Researcher: The binder covers a surface of a Mycobacteriales exopolyphosphatase/guanosine-5'-triphosphate, 3'-diphosphate pyrophosphatase that is mostly loops, mixing prolines and aromatic rings with charged side chains.

The target is MPVSDADLETMRSQLGRPPRGALEVSYRTPDGQPAVVKTAPTLPDGTPFPTLYYLTDQRLTAEASRLEVAGVMRTMQARLGEDAELAADYRAAHEHYLAERNAIDDLGTDFSGGGMPDRVKCLHVLIAYALAEGPDRVRLGTEAVALAVENNPGLSGTAIPADWPTSASLGTSVAAASSPRE

The starting minibinder is DEDEFDFDFLFELEDEDAEEIAQAFMQKLRRIRREKGPEAARKFFRRFMKMFDKTDNPAFYHHLNHYILLEP

In silico complex, binder last:
């Protein structure tokens, strides 16, 4: 199903240019904005694009970048080596991501851009994936969204669902360590 | 299949260089597509992604996605 003209116009405003190869809006914010677009694995000109879910809402992109600068990916990477349940969740999330992408077009690679199954390399990818498919799909993405809300509480009920799991409900120690000082 | 693609820069990439390097990569990808066709460009891209997966540069992939997805 093609993306509506209204959604394409909004994404043009969010990104500066309409995303080529947009297949559908996979996540719409509580305040009504398209925020994750599902993209074709092979773009119209034949260029491979392994990122299945692309984050378009600037509020969410900015928070993803802040978390990356704050060192959250390194902390998450270390936890993959220490927590077998988390590692299993991440591998399952990776296999599901590839299955969804391969159902559209097979690129001949298991690369996802987010570092799955054993690295954490891009929180934009993981946040988009979690918002597109829900809080039970990719635990590290779910945790990244929760951290974004902790850093910017105004995102709750606007860019992020008000009922998204909190870091406290997820039981993660990362939330306490990453806050900037006042 | 040959060694015409040099990816050594990926192992020397610093975070503050990531946007500039992503732009340079896209210029090279466009040139390969124009001069050698879309199959050669896909081969270059797949080799790049394989090599990139071995690096530790977190900012680069976001910038690369931006230029790929929004290219006219």
């Amino acid at each position: 199903m093609p993306v509506s003209d209204a959604d394409l116009e909004t994404m043009r405003s969010q990104l500066g240019r309409p995303p080529r190869g947009a297949l559908e809006v996979s996540y719409r914010t509580p305040d009504g904005q398209p925020a994750v677009v599902k993209t074709a694995p092979t773009l119209p000109d034949g260029t491979p694009f392994p990122t299945l879910y692309y984050l378009t809402d600037q509020r969410l992109t900015a928070e993803a970048s802040r978390l990356e600068v704050a060192g959250v990916m390194r902390t998450m990477q270390a936890r993959l080596g220490e927590d077998a349940e988390l590692a299993a969740d991440y591998r399952a999330a990776h296999e599901h991501y590839l299955a969804e992408r391969n159902a559209i077009d097979d690129l001949g690679t298991d690369f996802s851009g987010g570092g799955m199954p054993d690295r954490v390399k891009c929180l934009h990818v993981l946040i988009a994936y979690a918002l597109a498919e829900g809080p039970d799909r990719v635990r590290l993405g779910t945790e990244a969204v929760a951290l974004a809300v902790e850093n910017n509480p105004g995102l709750s009920g606007t860019a992020i669902p008000a009922d998204w799991p909190t870091s406290a409900s997820l039981g993660t120690s990362v939330a306490a360590a990453s806050s900037p000082r006042e | 299949d040959e060694d015409e693609f040099d990816f050594d820069f990926l192992f020397e990439l610093e975070d503050e260089d990531a946007e500039e390097i992503a732009q340079a990569f896209m210029q090279k990808l466009r040139r390969i597509r124009r001069e050698k066709g879309p199959e050669a460009a896909r081969k270059f891209f797949r080799r790049f992604m394989k090599m990139f997966d071995k690096t530790d540069n977190p900012a680069f992939y976001h910038h690369l996605n931006h230029y790929i997805l929004l290219e006219p």

Modeller: The structures and binding outcomes here are all computed, not measured. Each variant is compared with the incumbent, the best design so far.

Researcher: What does Ala41→Met/Leu70→Thr do to the binder?

Modeller: Computed binding goes up, making this the incumbent. Alanine had no steady contact, while the longer Met41 reaches target Thr47 and Pro48. Thr70 gives up leucine's contact with target Pro19 but adds a backbone hydrogen bond to Arg17. Either mutation could be responsible.

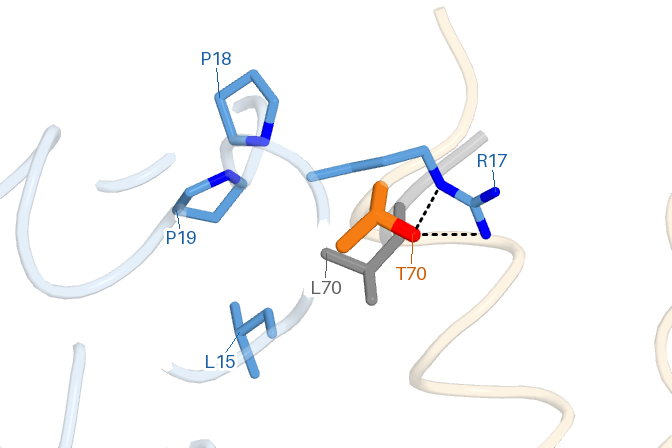
Leu70→Thr beside target Leu15, Arg17 and Pro19, with the old side chain gray, the new one orange and the target blue. The close-ups each come from a single predicted structure, whose polar contacts are dashed; a bond that most other predictions lack is treated as absent in the text.

Researcher: And Met49→Leu, in helix 3?

Modeller: Computed binding holds steady, so the incumbent stays. Leucine misses target Thr109 but still touches Pro50 and Phe111, suggesting that either nonpolar side chain serves.

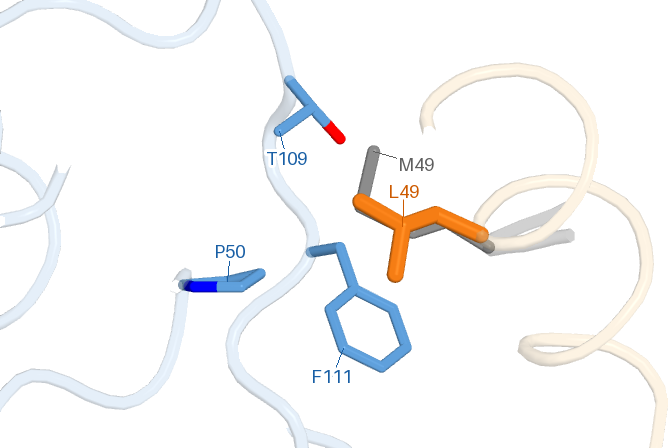
Met49→Leu with target Pro50, Thr109 and Phe111.

Researcher: What about Arg33→Glu/Asp56→Glu?

Modeller: Affinity is expected to stay level, and neither is kept. Reversing the charge at 33 removes a salt bridge to target Asp45, while Glu56 preserves the one to target Arg119. Binder Arg30 gains a hydrogen bond to target Thr47, which may compensate.

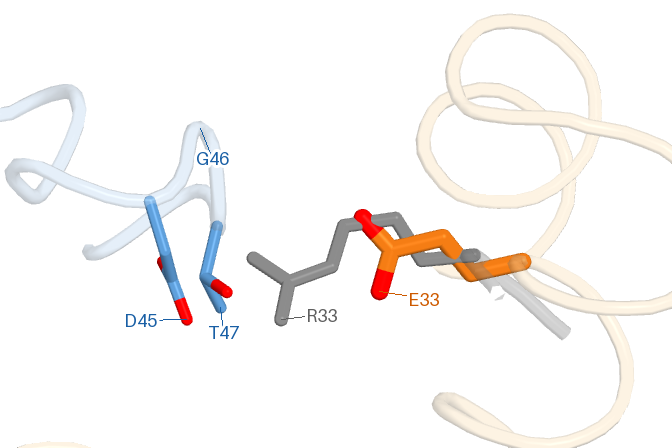
Arg33→Glu near target Asp45 and Thr47.

Researcher: And Asp56→Glu alone?

Modeller: Again no change is predicted, and aspartate stays. This time the longer side chain hardly meets target Arg119, so that salt bridge seems to contribute little.

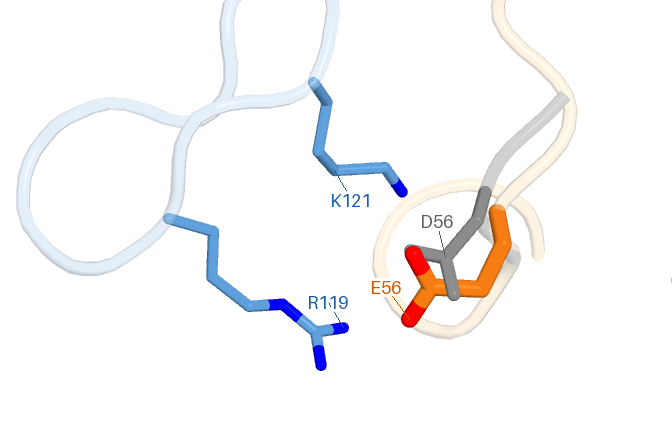
Asp56→Glu near target Arg119 and Lys121.

Researcher: How does Arg30→Glu/Tyr61→Arg/Leu69→Arg fare?

Modeller: Computed binding goes down sharply, and the variant is dropped. It has no reliable bound arrangement to inspect. In the incumbent, Arg30 has no steady contact, but Tyr61 rests on target Phe111 and Gly113, and Leu69 on target Pro19, Phe49 and Tyr54. Placing charges on those nonpolar patches is a plausible cause.

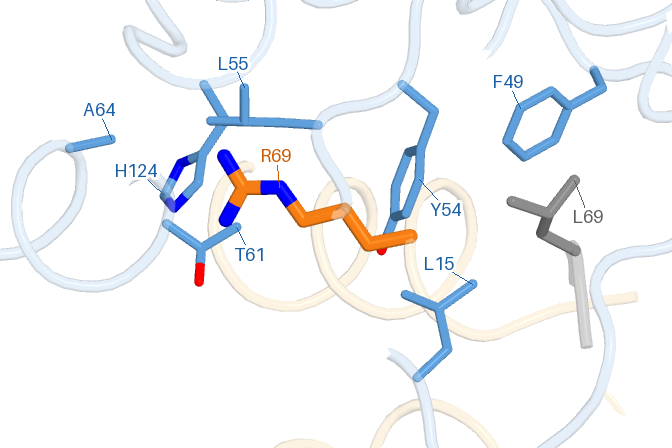
Leu69→Arg, laid onto the earlier design's pose, with target Leu15, Phe49 and Tyr54.

Researcher: What comes of Phe45→Met/Arg46→Phe/Asp53→Glu?

Modeller: The trio is predicted to boost binding and becomes the incumbent. Arg46 had no steady partner, whereas phenylalanine lies against target Pro48, Leu107 and Thr109. Met45 keeps target Pro48 but loses Pro50, and Glu53 repeats aspartate's contacts with target Phe111 and Arg119. The added nonpolar contact may help, though no mutation is isolated.

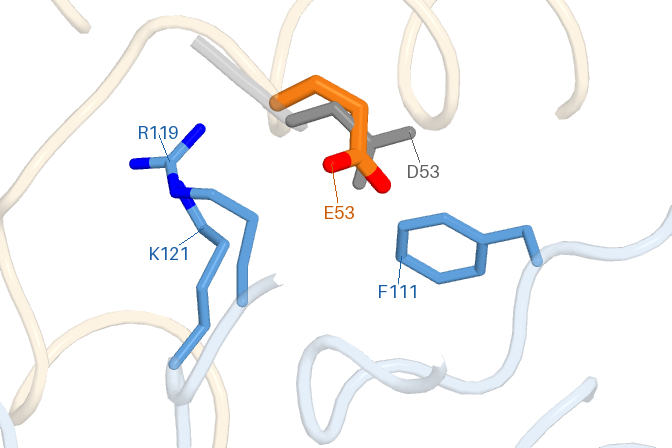
Asp53→Glu with target Phe111, Arg119 and Lys121.

Researcher: What about Leu69→Gln, in helix 4?

Modeller: It is expected to reduce affinity, so leucine stays. Glutamine keeps the backbone pairing with target Arg20, still touches Pro19, Phe49 and Tyr54, and hydrogen bonds to Thr39. That bond probably cannot repay the cost of stripping water from an amide in such nonpolar surroundings.

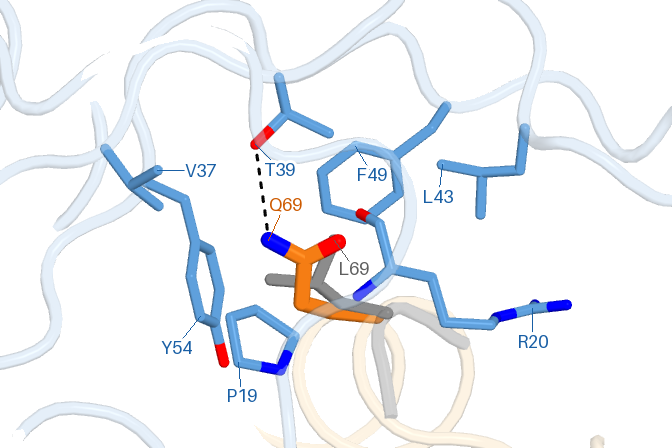
Leu69→Gln among target Pro19, Thr39, Phe49 and Tyr54.

Researcher: And Tyr61→Asn/Asn65→Ile?

Modeller: This pair is predicted to diminish binding greatly and is discarded. Tyrosine spanned target Phe111, Gly113, Cys122 and Val125 and hydrogen bonded to Thr51, while the short Asn61 only grazes Lys121. Ile65 still touches target Phe49 and Tyr54 but cannot make asparagine's hydrogen bond to Thr51. Losing the ring is the likelier cause.

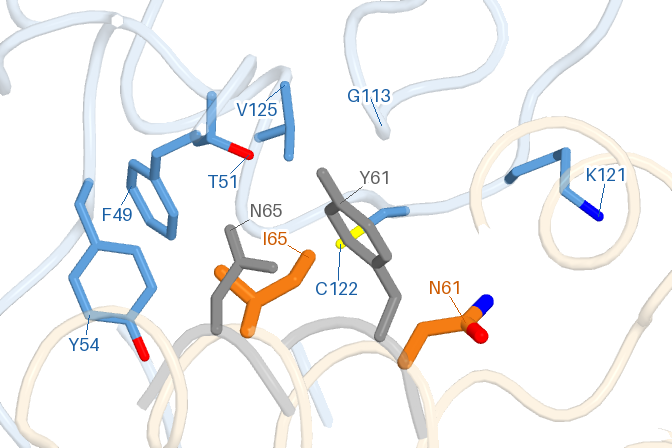
Tyr61→Asn/Asn65→Ile with target Phe49, Thr51, Tyr54, Cys122 and Val125.

Researcher: What happens with Arg42→Ile/Thr55→Tyr/Thr70→Glu?

Modeller: Computed binding goes down steeply, so the incumbent stands. Ile42 keeps the contact with target Pro48, and Tyr55 the backbone hydrogen bond to target Lys121. Glu70 loses target Leu15 and a hydrogen bond to Arg17, though its backbone bond remains. These modest differences do not explain so large a fall.

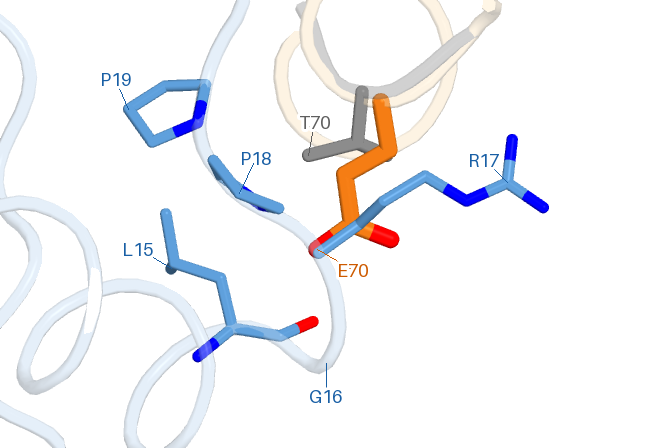
Thr70→Glu beside target Leu15 and Arg17.

Researcher: And Arg33→Asn/Glu53→Leu?

Modeller: Together they are expected to reduce affinity and are set aside. Asn33 loses arginine's hold on target Asp45, while Leu53 keeps glutamate's contacts with target Phe111 and Arg119. Since an earlier variant lost Asp45 harmlessly, suspicion falls on removing an acid near positively charged Arg119, but that is an inference.

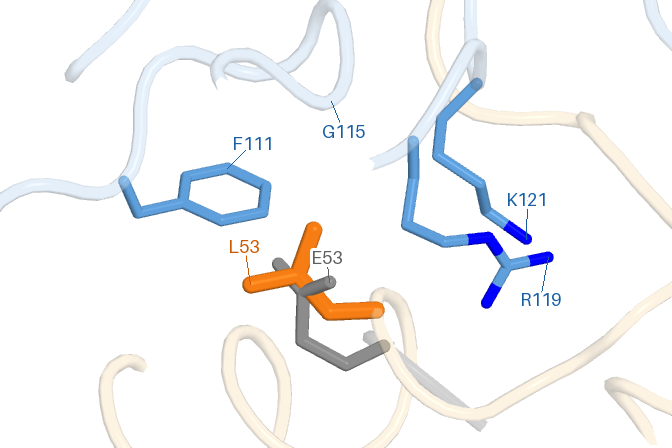
Glu53→Leu with target Phe111, Arg119 and Lys121.

Researcher: What does Phe52→Leu/Asn65→Ser do?

Modeller: Computed binding goes down, and neither is kept. Leu52 retains target Phe111 and the backbone bond to Lys121, but no longer packs against that lysine. Ser65 keeps target Phe49 while losing Tyr54 and Thr51. Both side chains are smaller and may leave the interface underfilled.

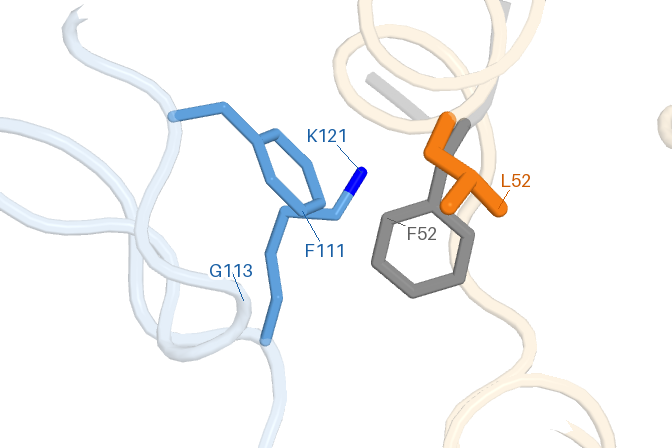
Phe52→Leu with target Phe111 and Lys121.

Researcher: How about Phe52→Gln/Tyr61→His?

Modeller: The pair is predicted to diminish binding, leaving the incumbent in place. Gln52 keeps only its backbone bond to target Lys121. His61 touches target Gly113 and Cys122 but misses Thr51 and Val125. Neither now covers target Phe111, which seems to favor large, hydrophobic neighbours.

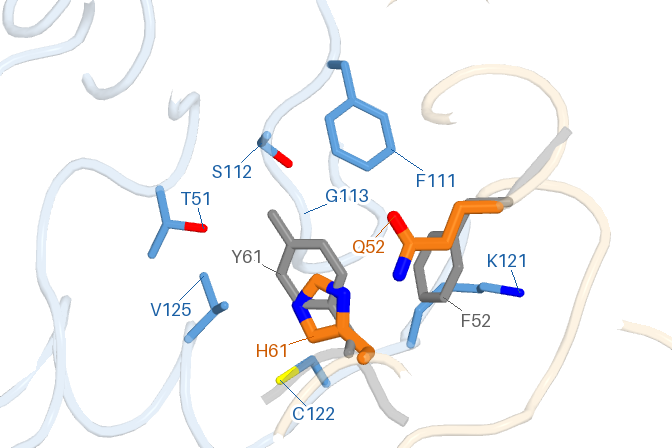
Phe52→Gln/Tyr61→His with target Thr51, Phe111, Lys121 and Val125.

Researcher: And Leu29→Tyr, in helix 2?

Modeller: This is expected to enhance affinity and gives a new incumbent. Leucine only brushed target Thr47. Tyrosine rests against it and hydrogen bonds to target Arg20, Asp45 and Thr47. A long ring tipped with a hydroxyl, able both to donate and to accept hydrogen bonds, appears to suit this polar cluster.

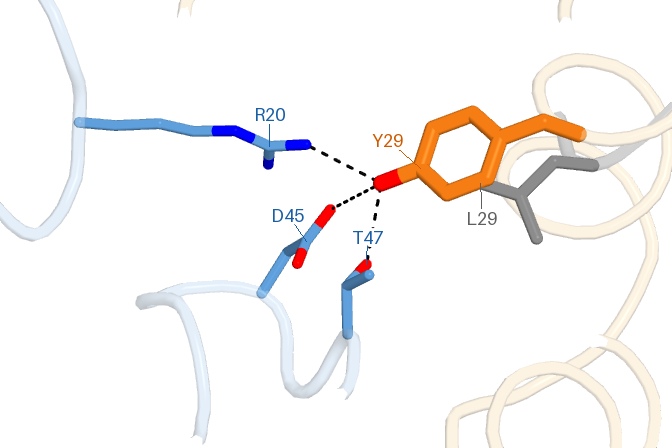
Leu29→Tyr with target Arg20, Asp45 and Thr47.

Researcher: What about Asn65→Met?

Modeller: Computed binding is essentially unchanged, so asparagine stays. Methionine keeps target Phe49 but loses Tyr54 and the hydrogen bond to Thr51, while binder His62 gains hydrogen bonds to target Tyr54. Asparagine's bond therefore looks replaceable.

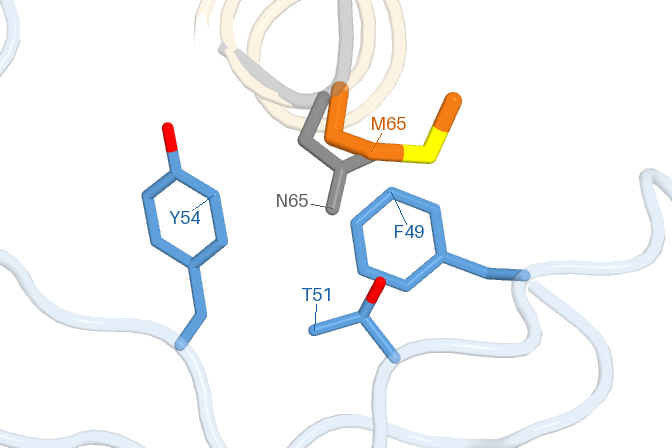
Asn65→Met with target Phe49, Thr51 and Tyr54.

Researcher: And Arg33→Lys/Glu39→Lys/Asn65→Met?

Modeller: No real shift in affinity is expected, and the incumbent remains. Like arginine, Lys33 forms a salt bridge with target Asp45 while sitting near the like-charged Arg20. Binder position 39 has no steady contact either way. Met65 again lacks the bond to target Thr51, but here touches both Phe49 and Tyr54.

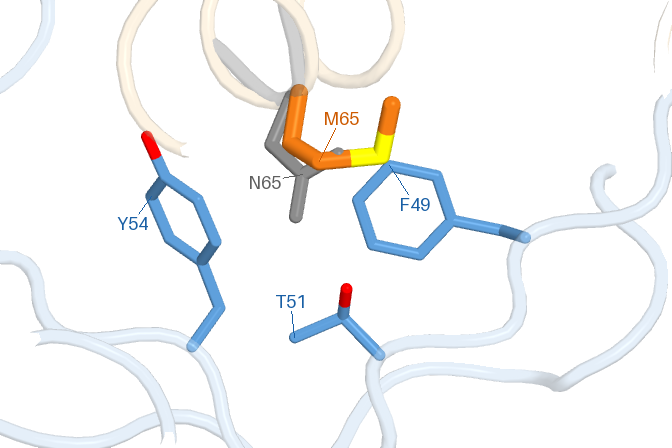
Asn65→Met, within the triple variant, beside target Phe49, Thr51 and Tyr54.

Researcher: What comes of Met41→Gly/Phe52→Tyr?

Modeller: Computed binding goes down, and both are dropped. Tyr52 keeps phenylalanine's contacts and adds a hydrogen bond to the backbone of target Lys121. Gly41 loses target Thr47, and binder Tyr29 loses its bond to target Arg20. Glycine may also loosen helix 3, though the two mutations cannot be separated.

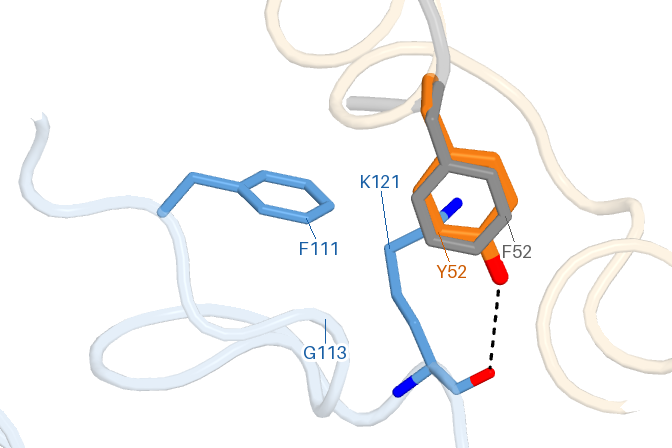
Phe52→Tyr with target Phe111, Gly113 and Lys121.

Researcher: And Phe52→Met/Asn65→Tyr?

Modeller: They are predicted to diminish binding and are not carried forward. Met52, like leucine before it, keeps target Phe111 but stops packing against Lys121. Tyr65 holds target Phe49 and trades Thr51 and Tyr54 for Pro50. The missing ring at 52 or the extra bulk at 65 could be responsible.

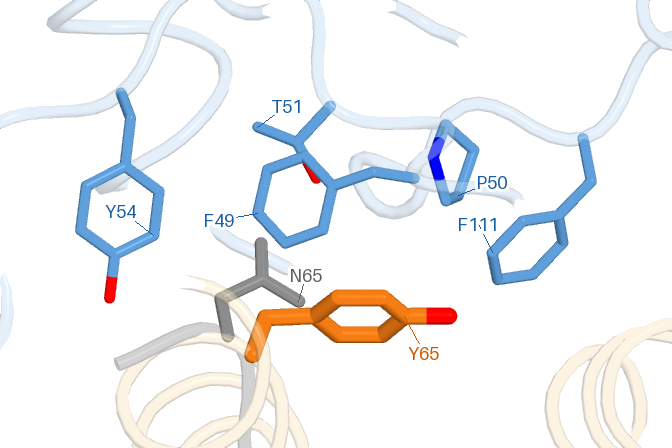
Asn65→Tyr with target Phe49, Pro50, Thr51 and Tyr54.

Researcher: What does Arg42→Tyr/Phe46→Ser/His66→Ala do?

Modeller: Computed binding stays about level, so the incumbent holds. Tyr42 reproduces arginine's contacts with target Pro48 and the Leu107 backbone. Ser46 loses the ring's packing, and Ala66 exchanges target Leu15 for a backbone bond to Tyr54. Binder His62 gains contacts with target Tyr54 and Leu55. Either these compensate, or Phe46 matters less than its contacts suggest.

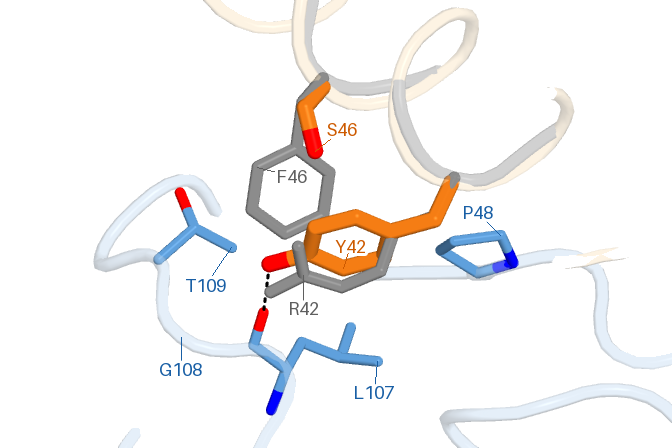
Arg42→Tyr/Phe46→Ser with target Pro48, Leu107, Gly108 and Thr109.

Researcher: Which design is best overall?

Modeller: The one carrying Leu29→Tyr/Ala41→Met/Phe45→Met/Arg46→Phe/Asp53→Glu/Leu70→Thr. Its modelled interface is confident, and its computed binding goes up greatly from the start.

Its sequence is DEDEFDFDFLFELEDEDAEEIAQAFMQKYRRIRREKGPEAMRKFMFRFMKMFEKTDNPAFYHHLNHYILTEP

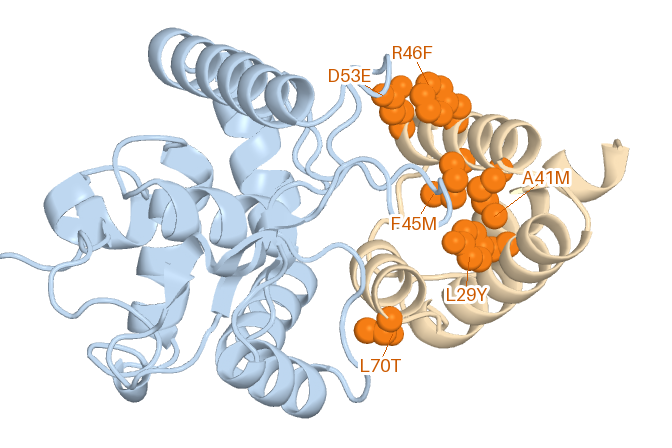
The final complex, with the target pale blue, the binder pale orange and side chains that differ from the start as orange spheres.

Researcher: What does this target want from a binder?

Modeller: The predictions favor a hydrophobic core with well-placed polar groups around it. Binder Leu69 suits the patch at target Pro19, Phe49 and Tyr54. Binder Phe52 and Tyr61 cover target Phe111, with the tyrosine also bonding to Thr51. Every variant replacing either ring fares worse, though always alongside other mutations. The clearest single gain is binder Tyr29, linking target Arg20, Asp45 and Thr47.

Less certainly, the predictions favor methionine at binder position 41, an acid at 53 and threonine at 70. Position 49 accepts methionine or leucine, 65 accepts asparagine or methionine, and the salt bridges from 33 and 56 look optional. They argue against polar or charged side chains at 69, smaller or more polar ones at 52 and 61, and probably glycine at 41. An added hydrogen bond seems a poor trade when it brings a polar group onto a nonpolar patch.